# Shaping an antibody interface against a Halovenus DUF7124 protein

Our target is a DUF7124 domain-containing protein from Halovenus: MGIAVEGNDEATVTLALALSALRECEDPAAVVADAREWSRHVVIVDRYPAAVKEFAEDHDIPSTETFDGDKWETMEAVGASTHTPRRVFVGVTDGDQTIAMHLDWEYRPIEEAAEKAHWTLKRHSQSQSGFRDRLERLWPF

We start from this antibody Fv: VH: EVQLLESGGDLIQPGGSLRLSCAASGVTLSSYAASWVRQAPGKGLEWVSIIFVSGSTYYADSVKGRFTISRDNSKNTLYLQMHSLRAEDTAVYYCARWVGWGGGFVWGKGTTVTVSS VL: DIVMTQSPSFLSASVGDRVTITCRASQGIEGFLAWYQQKPGKAPKLLIQAADKLQSGVPSRFSGSGSGTEFTLTISSLQPEDFATYYCQQFFGTHFTFGQGTKVEIK

Co-folded model of the target and the binder:
């Protein structure tokens, strides 16, 4: 199941995160908590919806809505139901980029997103550059 | 129901230019990725180009720089502008609409381009 | 580009036979694969979406399986109208590619 988390009602972004992108992050719960500060909606998607539910439970990631579909079905449903000016998808594979292109979501590979949002990746421990304030959080995308 | 009707195929000399059109009915073409796929006589299918919903375009290496895909949403029509045509561009050209998740194309009837040298 | 290789390129079979066609990708493409049937002089017809999802109106004797790099189209009991050329196609990236085709002919 895909999982949606309510974020910042003032934000102009709906954010989708591929589960594979979260698995590359050192602290996925911190990533989701950060994303909720500058996104109106945060949704986690995977080819296998049950994997998302298990991951969220394992990492104590809260959920306000669940989806039974894969990445495409979930992002299509979220895109149809949200009214934010921007829809951003953070992913890993060419397949993720292809989904975003078919559904007209802005695509960011996890390496780029992590750099701009200051998320630490497992394979590449980075020195913290310092956490930016609320205005800078609206900027990463 | 949903129909894709290609036109503009012709007999043309090498180096020539040609514009193919694909009129869609029963579907809003701009809601889906749309593509051109070609098939040379007696050969298999070869992807040529795609335009995504955003307007982003991609091309097979064999046609890049010579062909331009475009879409006119007010006419619900897909185009392929071809320049510097070569004998190896001889094929039936199909308009194809992406069906959504699950993947795959729904195809038009095709239009024939013959480049005789 | 992702190279799609079909096997066999040519197959001779009788009505009632079970037919299996294999498609291999040069890299992992997850389930981003479609199967088409094409009869002489006609446009291709979509049979299978997402490697294993049967398109509406396609007879249940057709089935698809596989993920990653290896995929199979199976016709459980070949019928006269199934003699055609079959193509796999990946849509994993922005450059799509087709297999070279498998022609199924009457024995």
């Amino acid at each position: 199941m895909g999982i949606a988390v309510e974020g910042n009602d003032e934000a102009t972004v709906t954010l989708a995160l591929a589960l594979s992108a979260l698995r590359e992050c050192e602290d996925p719960a911190a990533v989701v908590a950060d994303a909720r500060e500058w996104s109106r909606h945060v949704v986690i998607v995977d080819r296998y919806p049950a994997a998302v539910k298990e991951f969220a439970e394992d990492h104590d990631i809260p959920s306000t809505e669940t989806f039974d579909g894969d990445k495409w079905e979930t992002m299509e449903a979220v895109g149809a139901s949200t009214h934010t000016p921007r829809r951003v998808f953070v992913g890993v594979t060419d397949g993720d980029q292809t989904i975003a292109m078919h559904l007209d979501w802005e695509y960011r590979p996890i390496e780029e997103a992590a750099e701009k949002a200051h998320w630490t990746l497992k394979r590449h421990s980075q020195s913290q550059s310092g956490f930016r304030d609320r205005l800078e959080r609206l900027w990463p995308f | 129901e949903v129909q894709l009707l290609e036109s503009g195929g012709d007999l043309i000399q090498p180096g020539g230019s040609l514009r193919l059109s694909c009129a869609a009915s029963g579907v809003t073409l701009s809601s889906y990725a749309a593509s051109w796929v070609r098939q040379a006589p007696g050969k298999g299918l070869e992807w040529v180009s795609i335009i995504f919903v955003s307007g982003s375009t991609y091309y097979a290496d064999s046609v890049k720089g010579r062909f331009t895909i475009s879409r006119d949403n007010s006419k619900n029509t897909l185009y392929l502008q071809m320049h510097s045509l070569r004998a190896e561009d001889t094929a039936v050209y199909y308009c194809a609409r992406w069906v959504g998740w699950g993947g795959g194309f729904v195809w038009g009837k095709g239009t024939t381009v013959t480049v005789s040298s | 580009d992702i190279v799609m290789t079909q096997s066999p390129s040519f197959l001779s079979a009788s009505v009632g036979d079970r037919v299996t066609i294999t498609c291999r990708a040069s890299q992992g493409i997850e389930g981003f694969l479609a199967w088409y049937q094409q009869k002489p002089g006609k446009a291709p017809k979509l049979l299978i979406q997402a490697a294993d999802k049967l398109q509406s109106g396609v007879p249940s004797r057709f089935s698809g399986s596989g993920s990653g790099t290896e995929f199979t189209l199976t016709i459980s009991s070949l019928q006269p109208e199934d003699f055609a050329t079959y193509y796999c196609q990946q849509f994993f990236g922005t450059h799509f590619t087709f297999g070279q085709g498998t022609k199924v002919e009457i024995k």

H: and L: mark the antibody's heavy and light chains, each numbered sequentially; unprefixed residues belong to the target. The site combines helical residues, including Trp72, Thr98, Met101 and His102, with loop residues such as Arg47, Asp70 and Asp104. Both structures and binding effects are computed rather than measured, so they may be mistaken. Each trial builds on the running best, initially the starting design.

## Trial 1

We begin with H:valine 53 to serine, H:glycine 100 to tyrosine, H:tryptophan 101 to phenylalanine and L:phenylalanine 92 to asparagine. H:Val53 rests against Asp104, and H:Gly100 grazes Trp72. H:Trp101 covers Trp72 and Glu73 and hydrogen-bonds to Asp70, while L:Phe92 lies over Asp94 and Gly95.

The variant scores far below the running best. It has no reliable placement on the target, so although lost packing is plausible, we cannot single out a cause.

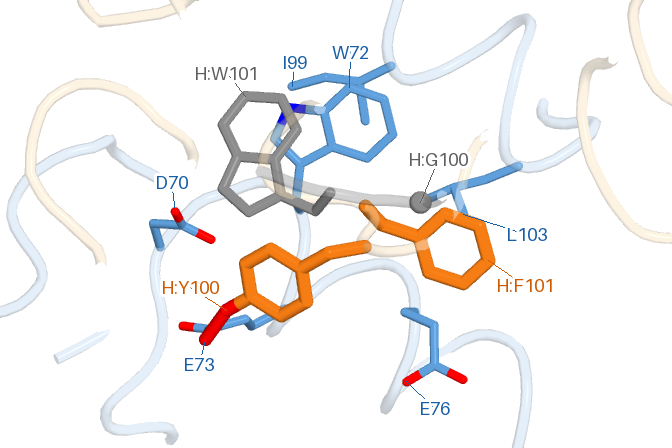
H:tryptophan 101 to phenylalanine and H:glycine 100 to tyrosine near Asp70, Trp72 and Glu73, with old side chains gray, new ones orange and target residues blue. Dashes in these pictures mark polar contacts in a single prediction; a bond that most other predictions lack is treated as absent in the text.

## Trial 2

Now take H:tryptophan 98 to aspartate. The original ring, in CDR-H3, packs against Trp72 and His102.

The predicted loss is large, and the antibody's position becomes uncertain. A short, charged side chain probably cannot replace a broad surface against two target rings.

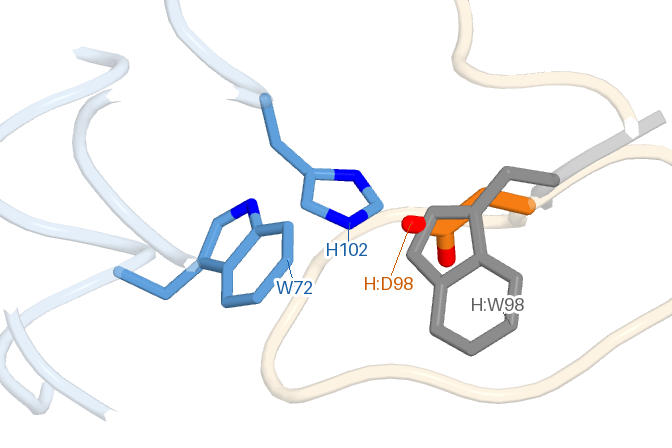
H:tryptophan 98 to aspartate beside Trp72 and His102.

## Trial 3

Next come H:phenylalanine 52 to methionine, H:tryptophan 101 to phenylalanine, L:phenylalanine 91 to glutamine and L:threonine 94 to tyrosine. H:Phe52 meets Met101 and His102, and H:Trp101 meets Asp70, Trp72 and Glu73. L:Phe91 brushes Thr98, and L:Thr94 leans on Met101.

The calculation strongly disfavors this set. No dependable arrangement emerges, so blaming the lost rings at H:52 and L:91 would be a guess.

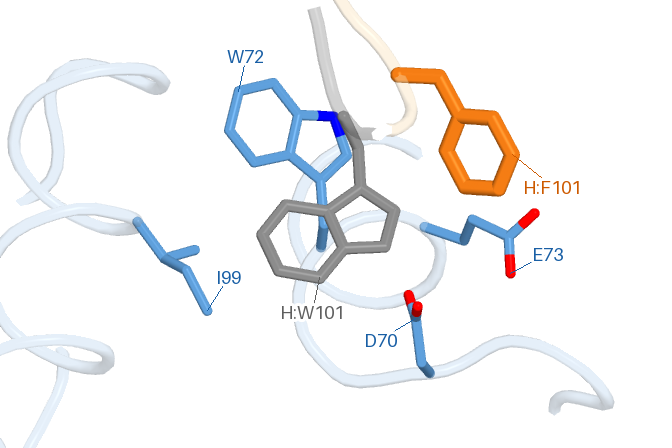
H:tryptophan 101 to phenylalanine, laid onto the earlier pose near Asp70, Trp72 and Glu73.

## Trial 4

What about H:phenylalanine 52 to tyrosine alone? This CDR-H2 ring sits against Met101 and His102.

The predicted effect is about neutral, and the change is not kept. Tyrosine preserves both contacts, while L:Phe32 picks up Trp72. The added hydroxyl seems tolerated but contributes little here.

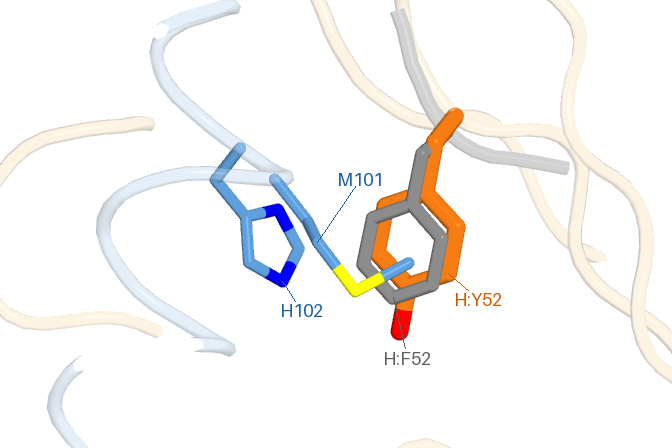
H:phenylalanine 52 to tyrosine beside Met101 and His102.

## Trial 5

Here H:phenylalanine 52 to tyrosine joins H:alanine 33 to leucine and L:glutamate 30 to lysine. H:Ala33 just reaches His102, and L:Glu30 skims Arg47, Lys71 and Thr93.

This is expected to hurt badly, and the modelled complex is unreliable. Since tyrosine alone is neutral, we might suspect crowding by leucine or repulsion between the new lysine and its positive neighbors.

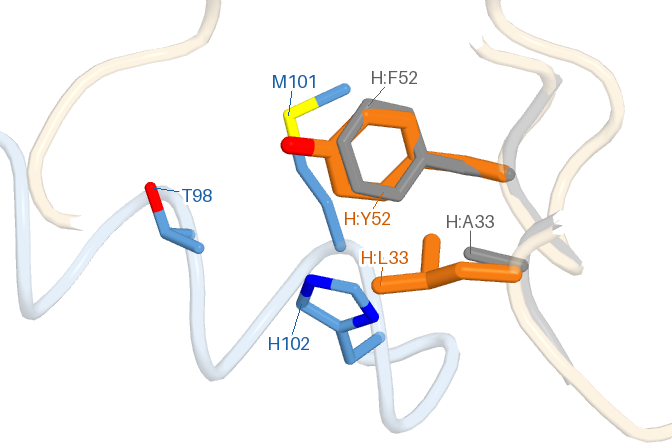
H:phenylalanine 52 to tyrosine and H:alanine 33 to leucine, laid onto the earlier pose near Met101 and His102.

## Trial 6

Consider L:glutamate 30 to tyrosine, at that same CDR-L1 position bordering Arg47, Lys71 and Thr93.

The predicted effect is strongly negative, with no trustworthy contacts to inspect. Glutamate's charge may suit this positive patch, or the ring may be too bulky.

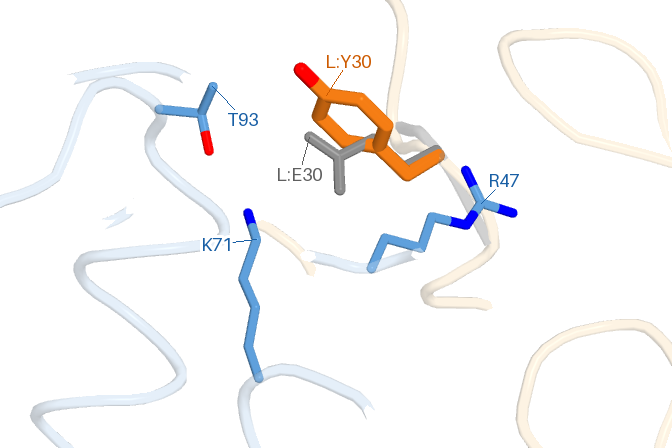
L:glutamate 30 to tyrosine, laid onto the earlier pose near Arg47, Lys71 and Thr93.

## Trial 7

In CDR-H2, we change H:serine 54 to leucine. The serine lightly touches Asp104.

The variant scores below the running best. Leucine packs against Asp104; elsewhere, L:Phe32 gains Trp72, and Asp70 trades its hydrogen bond with H:Trp101 for a salt bridge with L:Lys53. Covering a carboxylate with hydrocarbon likely costs more than the packing returns.

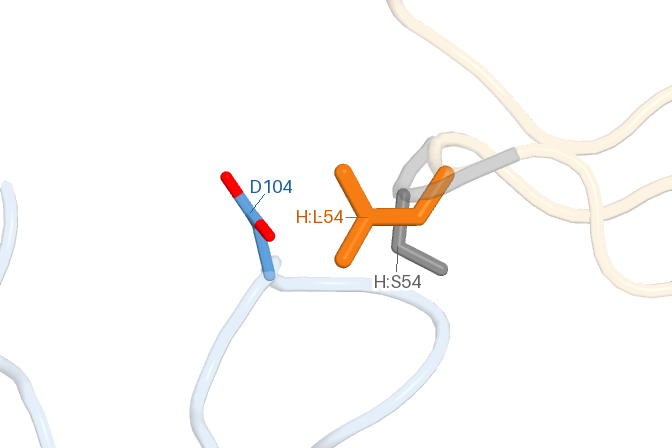
H:serine 54 to leucine beside Asp104.

## Trial 8

We turn to L:glycine 31 to arginine, L:phenylalanine 91 to tyrosine, L:threonine 94 to isoleucine and L:phenylalanine 96 to methionine. L:Thr94 rests on Met101, while L:Gly31, L:Phe91 and L:Phe96 graze Arg47, Thr98 and His102, respectively.

We get a large predicted loss and no clear binding geometry. Arginine beside Arg47 could be repulsive, though this trial cannot isolate that.

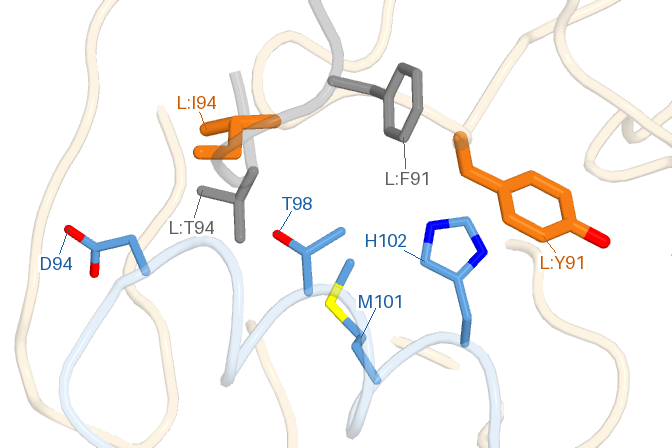
L:threonine 94 to isoleucine and L:phenylalanine 91 to tyrosine near Thr98, Met101 and His102.

## Trial 9

This trial combines H:serine 31 to lysine, H:alanine 34 to methionine, H:phenylalanine 52 to tyrosine and H:tryptophan 98 to glutamate. The first two lack persistent target contacts. H:Phe52 touches Met101 and His102, and H:Trp98 touches Trp72 and His102.

The calculation disfavors the combination. In a shifted pose, H:Glu98 keeps both neighbors and hydrogen-bonds to His102, and CDR-H2 gains hydrogen bonds to Asp104. However, H:Tyr52 loses Met101, and H:Trp101 loses its Asp70 bond and Trp72 packing. The polar gains apparently fail to compensate.

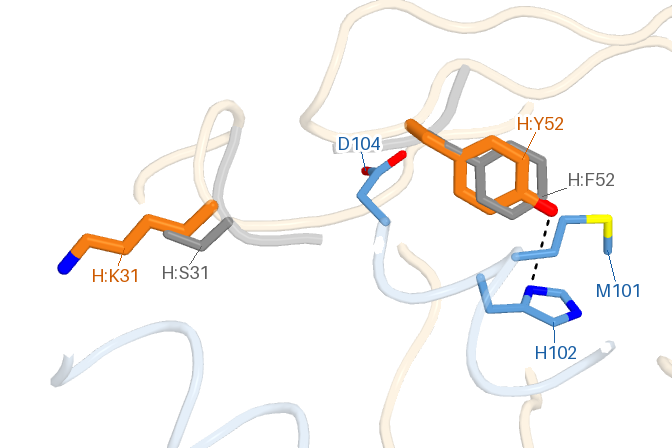
H:phenylalanine 52 to tyrosine and H:serine 31 to lysine with Met101, His102 and Asp104, the old binder laid onto the new pose.

## Trial 10

Now we have L:glutamate 30 to aspartate, L:phenylalanine 91 to threonine and L:phenylalanine 92 to serine. L:Glu30 borders the Arg47 patch, L:Phe91 brushes Thr98, and L:Phe92 covers Asp94 and Gly95.

This scores far below the running best and cannot be placed with confidence. Every side chain shrinks, perhaps leaving too little surface against the target.

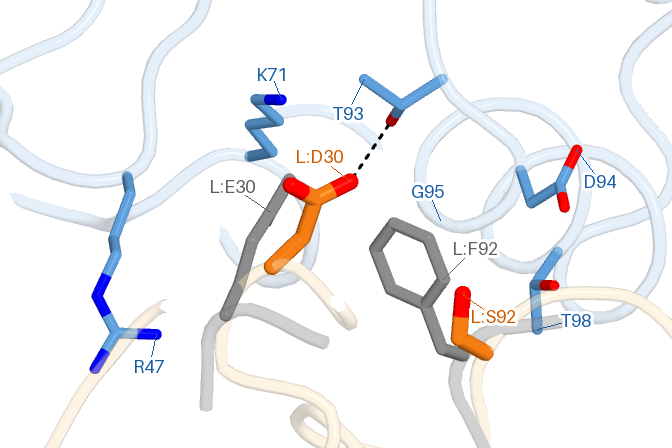
L:phenylalanine 92 to serine and L:glutamate 30 to aspartate near Arg47, Thr93, Asp94 and Gly95.

## Trial 11

Take H:alanine 33 to leucine, H:tyrosine 58 to leucine, L:phenylalanine 32 to glutamine and L:threonine 94 to histidine. H:Ala33 grazes His102, H:Tyr58 and L:Thr94 contact Met101, and L:Phe32 lies against Gly95 and Ile99.

Together they are expected to hurt greatly. The pose is uncertain, but disrupted packing along this helix is a reasonable suspicion.

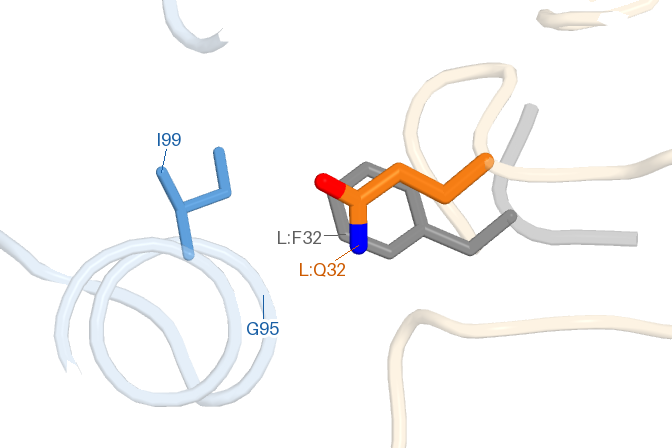
L:phenylalanine 32 to glutamine beside Gly95 and Ile99.

## Trial 12

Next is H:tryptophan 101 to glycine. This CDR-H3 tryptophan hydrogen-bonds to Asp70 and packs against Trp72 and Glu73.

The result is a predicted gain, and it becomes the running best. The glycine backbone hydrogen-bonds to Glu76. Salt bridges link L:Asp52 to Arg47 and L:Lys53 to Asp70, although L:Phe92 loses its backbone bond to Thr98. Removing the ring may let both chains settle more comfortably.

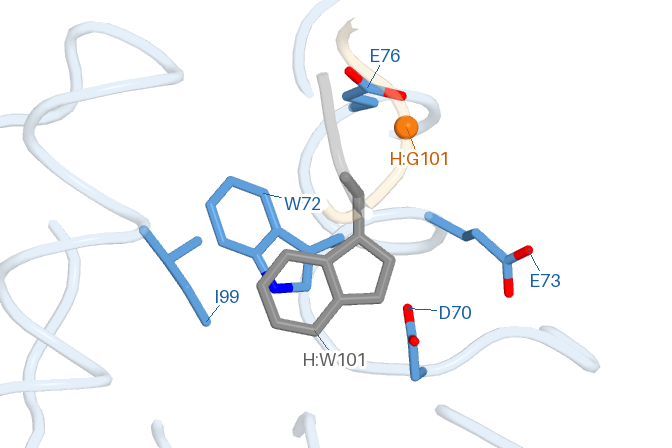
H:tryptophan 101 to glycine near Asp70, Trp72, Glu73 and Glu76.

## Trial 13

With H:Gly101 in place, we add H:tyrosine 32 to lysine, H:phenylalanine 52 to tyrosine and L:phenylalanine 91 to tyrosine. H:Tyr32 has no consistent target partner, H:Phe52 meets Met101 and His102, and L:Phe91 skims Trp72 and Thr98.

The variant scores above the running best, so all three carry forward. H:Lys32 forms a salt bridge with Glu76, and H:Tyr52 hydrogen-bonds to His102. L:Tyr91 packs against Trp72 and makes a backbone hydrogen bond with His102. CDR-H2 gains bonds to Asp104 but loses packing on Met101. Better polar pairing may explain the gain, though no single change can claim it.

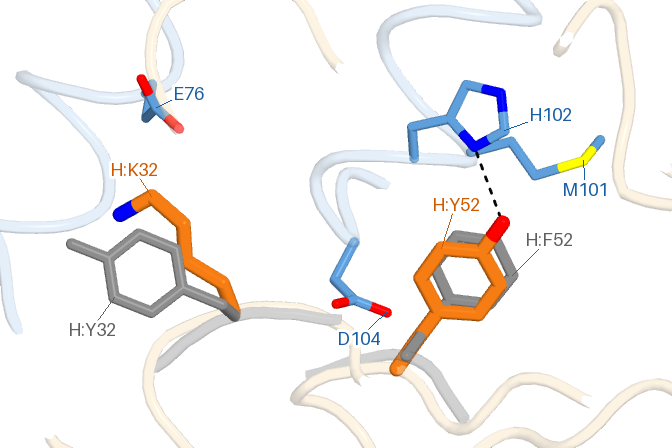
H:phenylalanine 52 to tyrosine and H:tyrosine 32 to lysine near Glu76, Met101 and His102, the old binder laid onto the new pose.

## Trial 14

Here come H:glycine 100 to serine, H:phenylalanine 105 to leucine, L:phenylalanine 92 to leucine and L:phenylalanine 96 to tryptophan. H:Gly100 grazes Glu76, and H:Phe105 makes no lasting target contact. L:Phe92 rests on Asp94, and L:Phe96 on His102.

The calculation favors this set, and all four are kept. H:Ser100 and L:Leu92 retain their predecessors' contacts, while L:Trp96 only brushes His102. Hydrogen bonds form from L:Glu30 to Thr93 and from the L:Gly93 backbone to Thr98, but the H:Lys32 salt bridge and H:Tyr52 hydrogen bond disappear. This exchange does not clearly explain the gain.

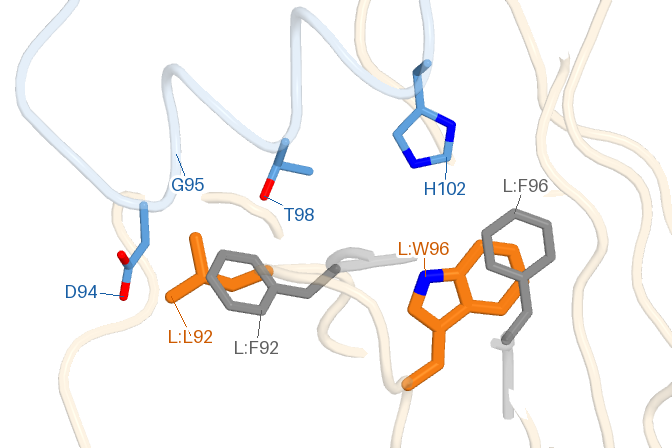
L:phenylalanine 92 to leucine and L:phenylalanine 96 to tryptophan near Asp94, Thr98 and His102.

## Trial 15

What about L:leucine 92 to arginine? The leucine, in CDR-L3, packs against Asp94.

The predicted effect is strongly negative, so leucine stays. Arginine does form a salt bridge with Asp94 and hydrogen bonds with Thr98, and heavy-chain polar contacts return. Yet L:Glu30 and L:Gly93 lose their bonds to Thr93 and Thr98. Those losses, plus the cost of stripping water from charged groups, may outweigh the new pairing.

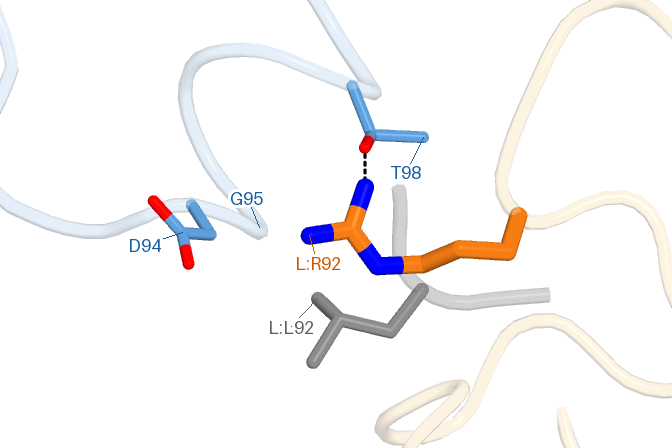
L:leucine 92 to arginine beside Asp94, Gly95 and Thr98.

## Trial 16

Consider H:tyrosine 52 to histidine, H:glycine 102 to alanine and L:leucine 92 to methionine. H:Tyr52 contacts Met101 and His102, H:Gly102 skims Trp72 and Glu76, and L:Leu92 meets Asp94.

We see a large predicted loss. H:His52 keeps both partners, H:Ala102 packs against Trp72, and L:Met92 adds Gly95. H:Lys32 regains its salt bridge with Glu76, while L:Lys53 loses one with Glu73. These contacts leave the size of the loss unexplained.

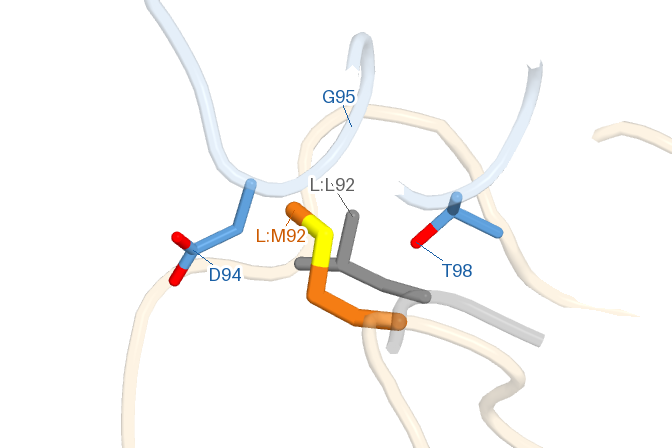
L:leucine 92 to methionine beside Asp94, Gly95 and Thr98.

## What the predictions favor

The overall best comes from trial 14 and also carries the changes of trials 12 and 13: VH: EVQLLESGGDLIQPGGSLRLSCAASGVTLSSKAASWVRQAPGKGLEWVSIIYVSGSTYYADSVKGRFTISRDNSKNTLYLQMHSLRAEDTAVYYCARWVSGGGGLVWGKGTTVTVSS VL: DIVMTQSPSFLSASVGDRVTITCRASQGIEGFLAWYQQKPGKAPKLLIQAADKLQSGVPSRFSGSGSGTEFTLTISSLQPEDFATYYCQQYLGTHWTFGQGTKVEIK

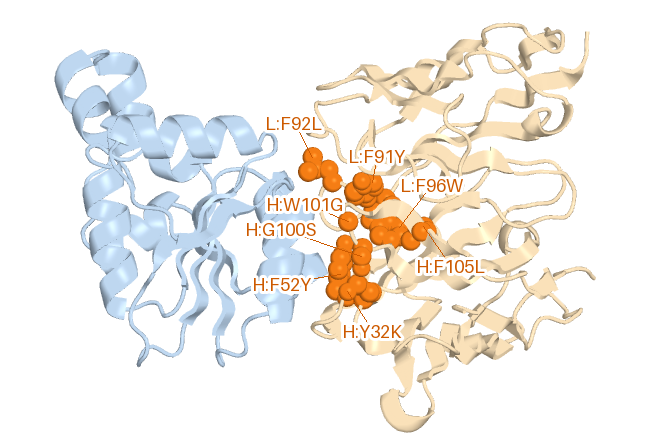
The final complex, with the target pale blue, the binder pale orange and side chains that differ from the start as orange spheres.

This design scores far above the start, with a confidently predicted interface. At its center, the predictions favor aromatic side chains: H:Trp98 against Trp72 and His102, tyrosine or phenylalanine at H:52 against Met101 and His102, and L:Phe32 across Trp72, Gly95, Thr98 and Ile99. Smaller, uncharged residues complete the packing, with H:Val53 on Asp104, L:Leu92 on Asp94 and L:Thr94 on Met101.

Around that center, the favored design places L:Glu30 by Thr93 and L:Lys53 by Asp70 and Glu73. Glycine is favored over tryptophan at H:101, where the backbone reaches Glu76, much as L:Gly93 reaches Thr98.

The calculation argues against aspartate at H:98, leucine at H:54, tyrosine at L:30 and arginine at L:92, each tested alone. Overall, it favors keeping the central rings and a small residue at H:101, and judging any added contact by what it displaces.